# An antibody Fv against a bacterial PadR family regulator

The starting design is an antibody Fv that sits across a helical surface and a neighbouring charged loop of its target, a DNA-binding transcriptional regulator of the bacterial PadR family. Binding has not been measured; all structures and outcomes here are computed predictions.

Target sequence: MPESSERGALTEAVFYILLSLYTAMHGYAIMQNVKDLSHGRVDLGAGTLYGAINTLLEKNWIRAIEGEEGSRRKEYEITELGKTVIQGELIRLEELIANGKRIAGGESK

Starting design: VH: QVQLQESGPGLVKPSQTLSLTCSFSGFSITTDFNFWGWIRQPSGKGLEWLAHIWDDGTTFYNPSLKSRLTISKDTSKNQVSLKITSVTAADTAVYFCARNDFDSMFIDSWGQGTLVTVSS VL: DIQMTQSTSSLSASVGDRVTITCRASQSIDSDLNWYQQKPGKAVKLLIYWASRLESGVPSRFSGSGSGTDYTLTISSLQQEDFATYFCQQDRNLRFTFGQGTKLEIK

Binder residues carry the prefix H: or L: for the heavy or light chain, and target residues have no prefix. Numbering runs sequentially along each chain.

On the helical surface, H:Phe33, H:Trp54 and H:Phe102 cover a patch that includes Tyr28, Met31, Ala46 and Tyr50, while H:Asp56 hydrogen-bonds to Gly47 and Thr48. L:Trp50 lies against the loop, where Arg72, Arg73 and Lys74 pair with acidic residues of the binder. Each mutant is made from, and compared with, the best design so far, called the template.

## The CDR3 loops and CDR-H2

H:Phe102Asp replaces a CDR-H3 ring that rests on Gly27, Tyr28, Met31, Ala46 and Tyr50. Predicted affinity rises, and the mutant becomes the template. H:Asp102 takes over the salt bridge to Arg73 from H:Asp103, which also loses a backbone hydrogen bond to Lys74. Meanwhile H:Phe33 gains contacts with Gly27, Leu49 and Tyr50. The old ring is probably dispensable because this neighbour can cover the same patch.

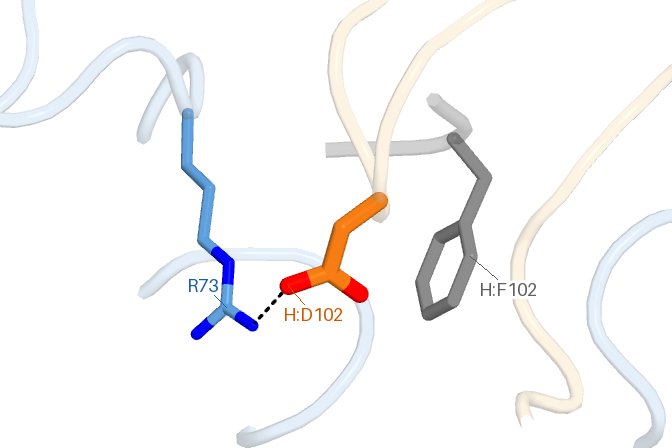
H:Phe102Asp beside Arg73, with the old binder laid onto the new pose; the old side chain is gray, the new one orange and the target blue. Each close-up shows one of several predicted models, with close polar atoms joined by dashes; only those that persist from model to model count as bonds in the text.

In CDR-L3, L:Arg92His alters a residue that only grazes Asn54, Leu57 and Ala64. The predicted effect is neutral, and the template stays. The histidine brushes Leu57, and the backbone of L:Leu94 gains a hydrogen bond to Asn54. With such light contact, the arginine seems to offer little to lose.

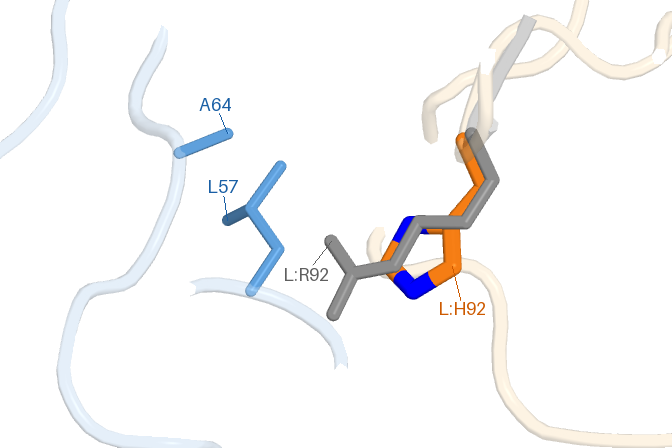
L:Arg92His, shown with Leu57 and Ala64.

H:Asp56 in CDR-H2 lies against Gly45 and Gly47 and hydrogen-bonds to the backbone of Gly47 and Thr48, as well as to the Thr48 side chain. The swap H:Asp56Ile is predicted to be severely damaging, and no reliable pose emerges. These target residues sit at the start of a helix, where exposed backbone NH groups suit a carboxylate. Isoleucine cannot accept their hydrogen bonds, which is a likely cause of the loss.

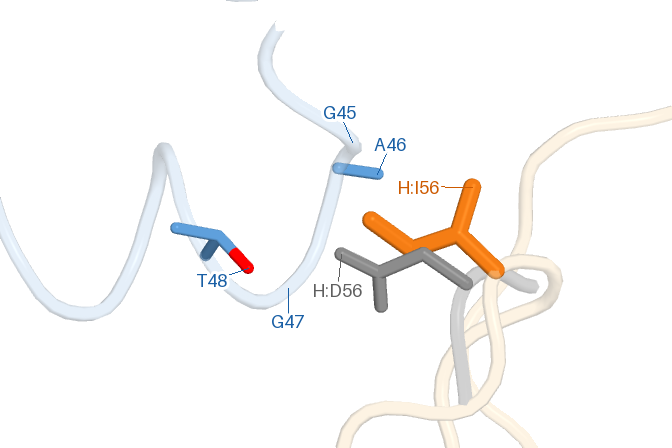
H:Asp56Ile laid onto the earlier design's pose, with Gly45, Ala46, Gly47 and Thr48.

L:Arg92Ser puts a small, uncharged residue in place of the arginine that skirts Asn54, Leu57 and Ala64. Predicted affinity hardly moves, so the swap is not kept. Serine stays in faint contact with Leu57. Elsewhere H:Met105 comes off Lys74 and L:Arg95 loses its salt bridge to Glu58, apparently at little cost.

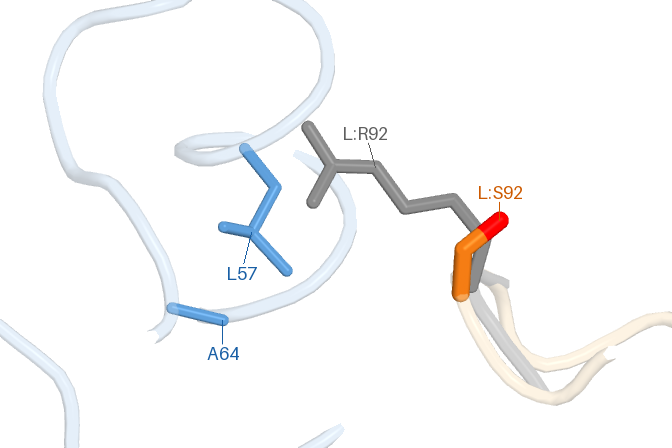
L:Arg92Ser near Leu57 and Ala64.

L:Leu94Tyr enlarges a CDR-L3 side chain that nestles against Tyr50 and Asn54. The predicted effect is negative. The tyrosine keeps the contact with Asn54 but not with Tyr50, suggesting that its long, rigid ring fits this spot less well than leucine does.

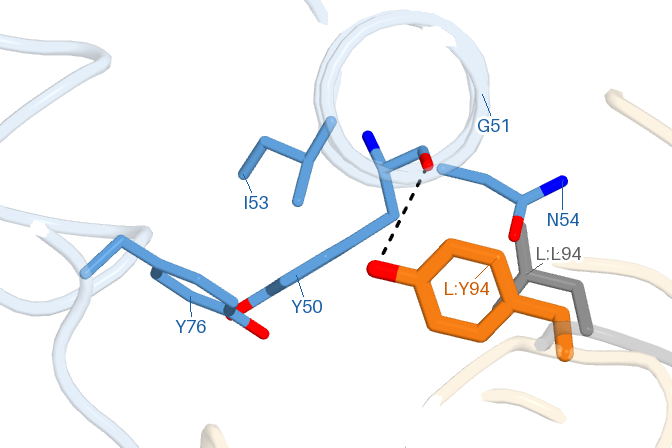
L:Leu94Tyr among Tyr50, Gly51, Ile53, Asn54 and Tyr76.

L:Arg92Lys keeps the positive charge at the fringe of Asn54, Leu57 and Ala64. It is predicted to be tolerated, without a gain, and arginine remains. Lysine lightly touches Leu57 and Lys74, and the L:Leu94 backbone again bonds to Asn54. Since histidine, serine and lysine fare alike, neither size nor charge appears to matter much here in this template.

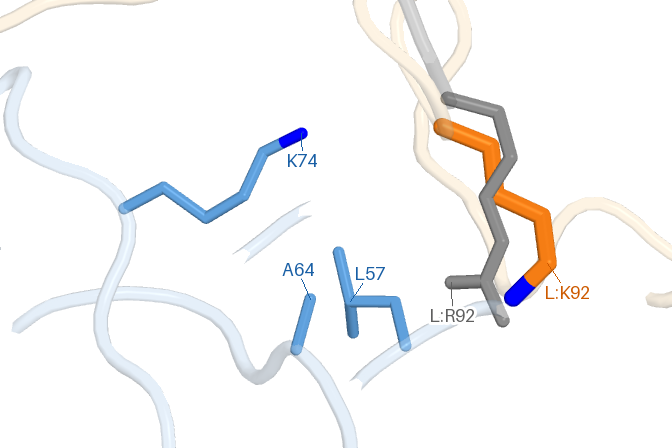
L:Arg92Lys with Leu57, Ala64 and Lys74.

H:Asp56Ser substitutes a hydroxyl for the carboxylate that bonds to Gly47 and Thr48. Predicted affinity falls steeply, and the binder can no longer be placed with confidence. Serine is polar, but shorter than aspartate and uncharged. Taken with the isoleucine mutant, this suggests that the helix end needs the charge and geometry of the carboxylate, and that polarity alone is not enough.

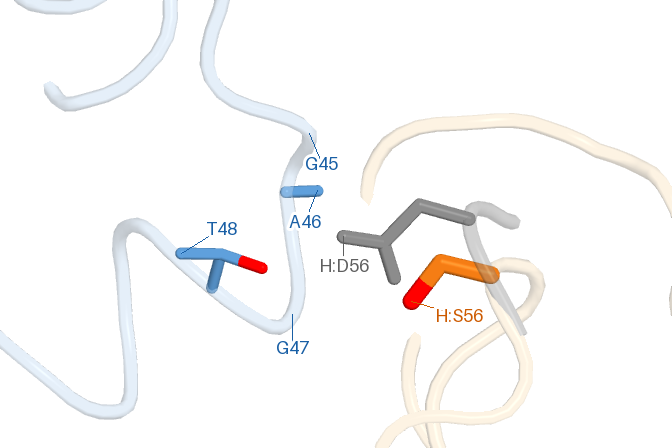
H:Asp56Ser, shown with Gly45, Ala46, Gly47 and Thr48.

## The rim of the interface

H:Asp32Pro changes a CDR-H1 residue whose only contact is a glancing one with Ala46. The swap is expected to help and is carried forward. Proline itself makes no lasting contact with the target. H:Asp56 gains a hydrogen bond to the Ala46 backbone, while H:Asp103 settles against Tyr50 and gives up its bond to the Tyr28 backbone. The benefit is probably indirect, perhaps because proline stiffens the loop that presents H:Phe33.

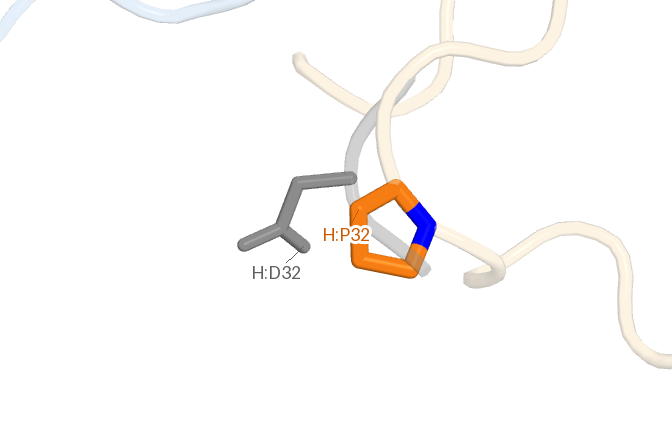
H:Asp32Pro, with no target residue close enough to be drawn.

H:Ser104Gly removes a CDR-H3 side chain that just reaches Arg72. This is predicted to be damaging, so serine stays. Glycine remains in marginal contact with Arg72, H:Asp103 regains its bond to the Tyr28 backbone, and H:Asp108 comes to rest on Arg72. These contacts do not explain the decline; added loop flexibility is one possibility.

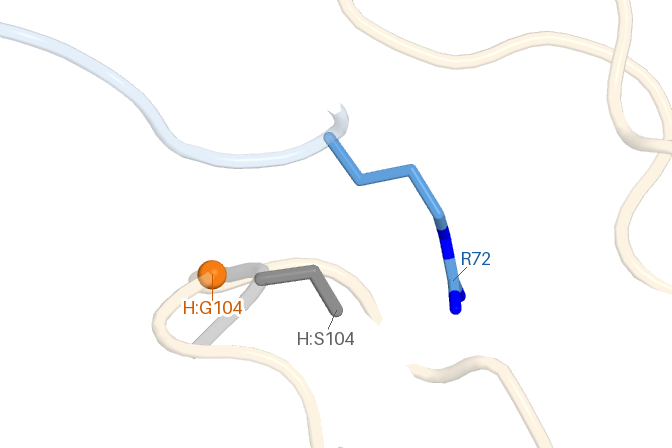
H:Ser104Gly next to Arg72.

L:Asn93Leu places a nonpolar side chain where asparagine only brushes Asn54. The predicted effect is positive, and this mutant becomes the template. Leucine lies against Glu58, presumably along the carbon portion of its side chain. The adjacent L:Arg92 now hydrogen-bonds to Asn60 and the Leu57 backbone, and L:Asp32 presses on Lys74. The gain may come from seating CDR-L3 more closely along the helix.

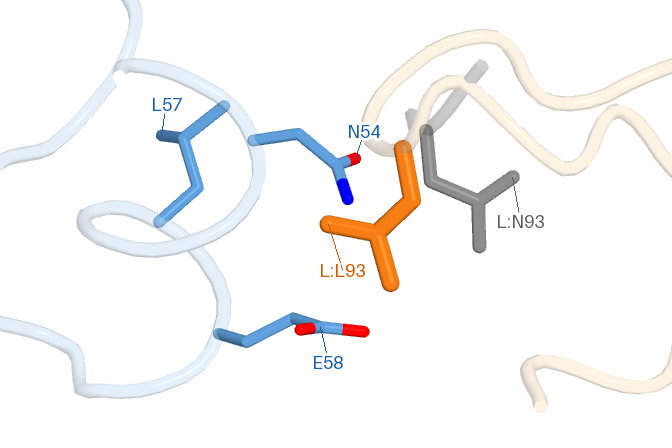
L:Asn93Leu beside Asn54, Leu57 and Glu58.

## Around the helical surface

H:Trp54Phe trims the CDR-H2 ring that covers Ala46, Gly47 and Tyr50. Predicted affinity is essentially unchanged, and the template keeps tryptophan. Phenylalanine reaches the same residues, so the smaller aromatic seems sufficient. Nearby, H:Asp56 and H:Thr58 lose some hydrogen bonding to Thr48 and H:Asp56 eases off Gly47, while H:Asp103 bonds to the Tyr28 backbone.

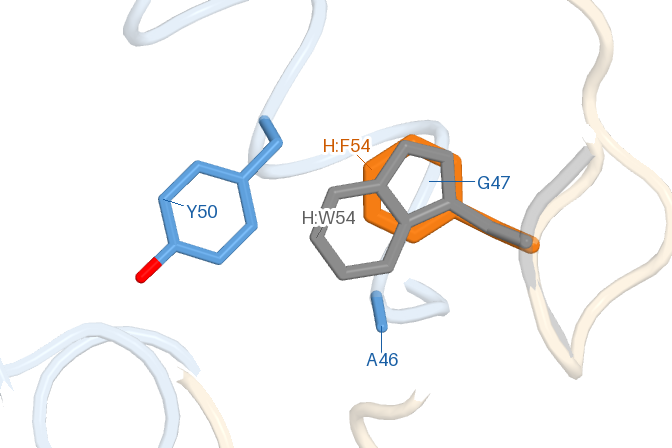
H:Trp54Phe with Ala46, Gly47 and Tyr50.

H:Asn34Val alters a CDR-H1 position that has no stable contact with the target. It is expected neither to help nor to hurt, and is not adopted. Valine also stays clear of the target, which probably accounts for the lack of effect.

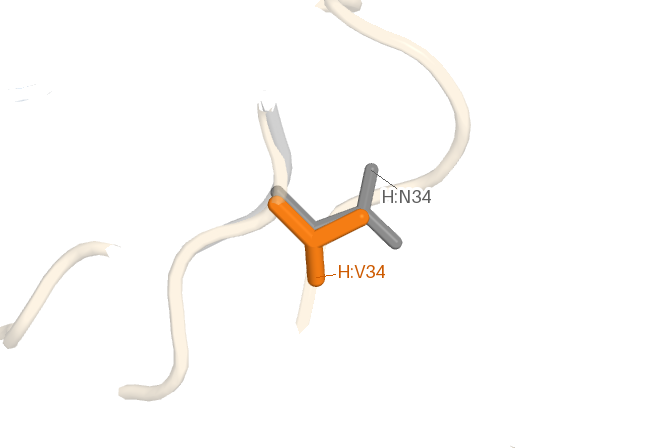
H:Asn34Val, with no target residue near enough to show.

L:Leu93Lys exchanges the leucine resting on Glu58 for a positively charged residue. Predicted affinity falls sharply. Despite the opposite charges, no salt bridge forms: lysine merely skims Asn54 and Glu58, and L:Arg92 loses its bonds to Leu57 and Asn60. New bonds from H:Asp103 to the backbone of Gly27 and Tyr28 do not compensate. Leucine outperforms both asparagine and lysine, which implies that this site rewards nonpolar packing even beside an acidic residue.

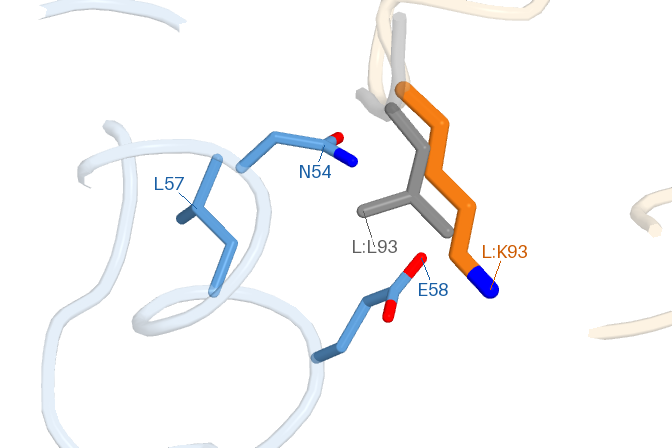
L:Leu93Lys near Asn54, Leu57 and Glu58.

## The basic loop and the surroundings of Tyr50

In CDR-L2, L:Glu55Tyr replaces a glutamate that forms a salt bridge with Arg72. The swap is predicted to be tolerated but no better, leaving the template as it is. Tyrosine scarcely reaches Arg72, but the H:Asp101 backbone now bonds to that residue, and H:Asp102 and H:Ser104 close in on it. These CDR-H3 contacts may offset the lost charge pair.

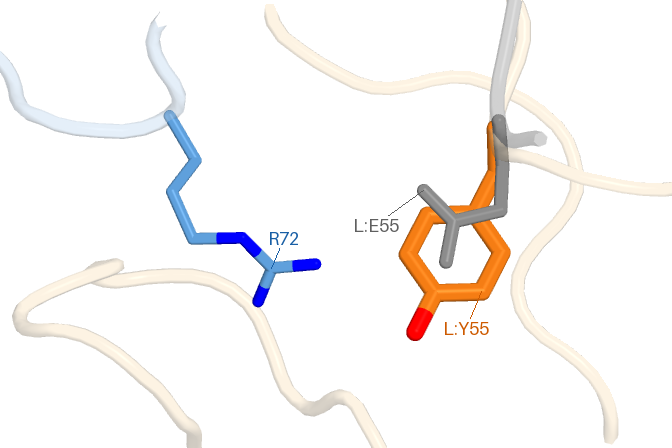
L:Glu55Tyr beside Arg72.

L:Leu94Lys changes the leucine that leans on Tyr50 and Asn54 and bonds to Asn54 through its backbone. The mutant is expected to hurt binding. Lysine keeps Tyr50 and adds a hydrogen bond to Tyr76, but it leaves Asn54, which bonds to the L:Leu93 backbone instead. Lys74 also loses its packing with L:Asp32 and its bond to the L:Asp91 backbone. As with tyrosine, a longer side chain seems unable to span Tyr50 and Asn54 as leucine does.

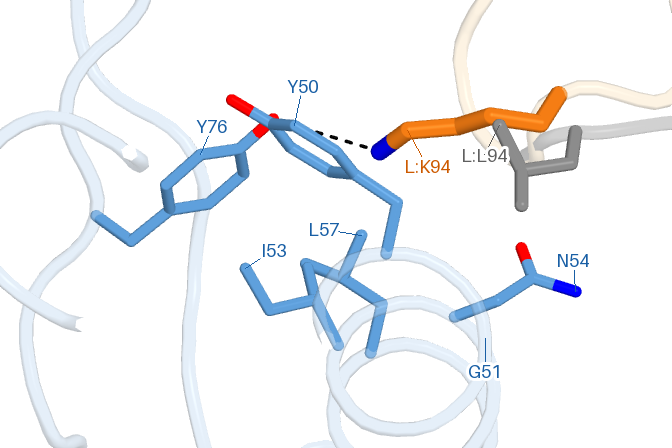
L:Leu94Lys among Tyr50, Gly51, Ile53, Asn54, Leu57 and Tyr76.

H:Met105Thr shortens a CDR-H3 residue lying against Tyr50 and Lys74. The predicted effect is negligible, and methionine is retained. Threonine trades that packing for a hydrogen bond to Lys74, while L:Leu93 gains contact with Asn54 and H:Asp56 loses its packing on Gly47. The gains and losses appear to cancel.

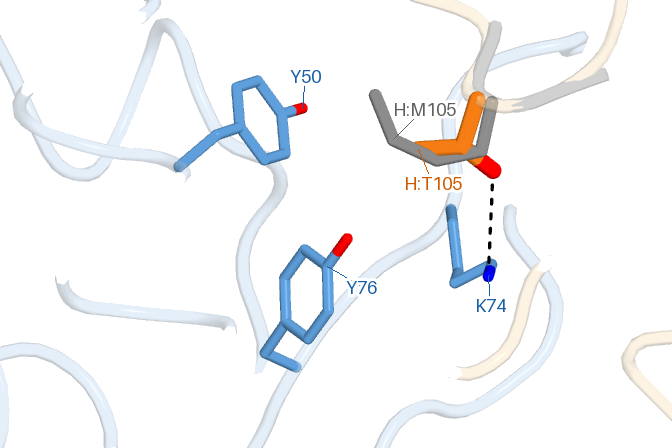
H:Met105Thr with Tyr50, Lys74 and Tyr76.

H:Phe33Trp enlarges the ring that covers Gly27, Tyr28, Met31, Ala46, Leu49 and Tyr50. Predicted affinity holds level, so phenylalanine stays. Tryptophan touches the same residues, suggesting that the patch has room for a larger aromatic but offers it nothing extra.

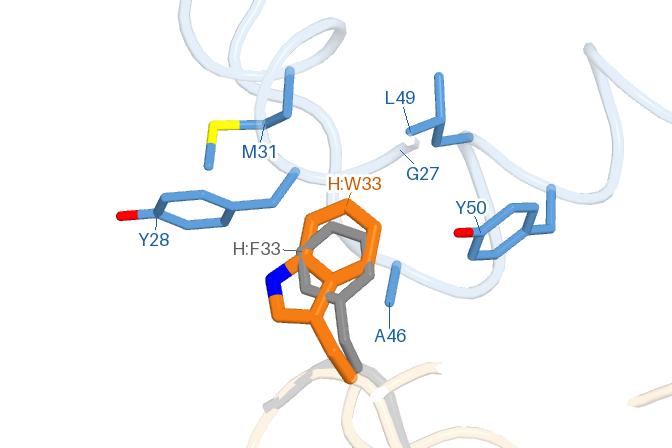
H:Phe33Trp against Gly27, Tyr28, Met31, Ala46, Leu49 and Tyr50.

## The whole interface

The best design is H:Phe102Asp + H:Asp32Pro + L:Asn93Leu. Its predicted affinity is far above that of the starting design, and its interface is modelled with confidence.

Final design: VH: QVQLQESGPGLVKPSQTLSLTCSFSGFSITTPFNFWGWIRQPSGKGLEWLAHIWDDGTTFYNPSLKSRLTISKDTSKNQVSLKITSVTAADTAVYFCARNDDDSMFIDSWGQGTLVTVSS VL: DIQMTQSTSSLSASVGDRVTITCRASQSIDSDLNWYQQKPGKAVKLLIYWASRLESGVPSRFSGSGSGTDYTLTISSLQQEDFATYFCQQDRLLRFTFGQGTKLEIK

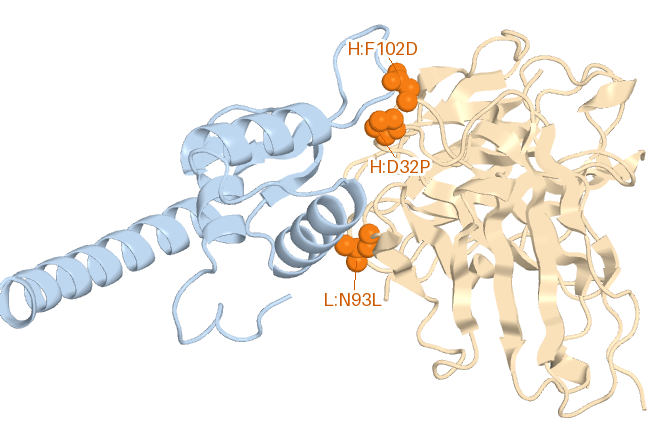
The final complex, with the target pale blue, the binder pale orange and the side chains that differ from the start as orange spheres.

On the helical surface, the predictions favor aspartate at H:56, facing the backbone of Gly47 and Thr48. They retain aromatic rings at H:33 and H:54 around Ala46 and Tyr50, with phenylalanine and tryptophan serving about equally. Farther along the helix they favor leucine at L:93 against Glu58, and at L:94 across Tyr50 and Asn54. Proline is preferred over aspartate at H:32, probably for loop shape.

Opposite the basic loop, the favored design is acidic. Aspartate at H:102 pairs with Arg73, L:Asp32 and L:Asp91 with Lys74, and H:Asp108 and L:Glu55 with Arg72, while L:Trp50 lies alongside. There is latitude at L:55, H:34 and H:105, and also at L:92, although that position is tested only before L:Arg92 gains its hydrogen bonds.

The predictions argue most strongly against isoleucine or serine at H:56 and against lysine at L:93, however attractive the nearby Glu58 looks. They also disfavor tyrosine or lysine at L:94 and glycine at H:104.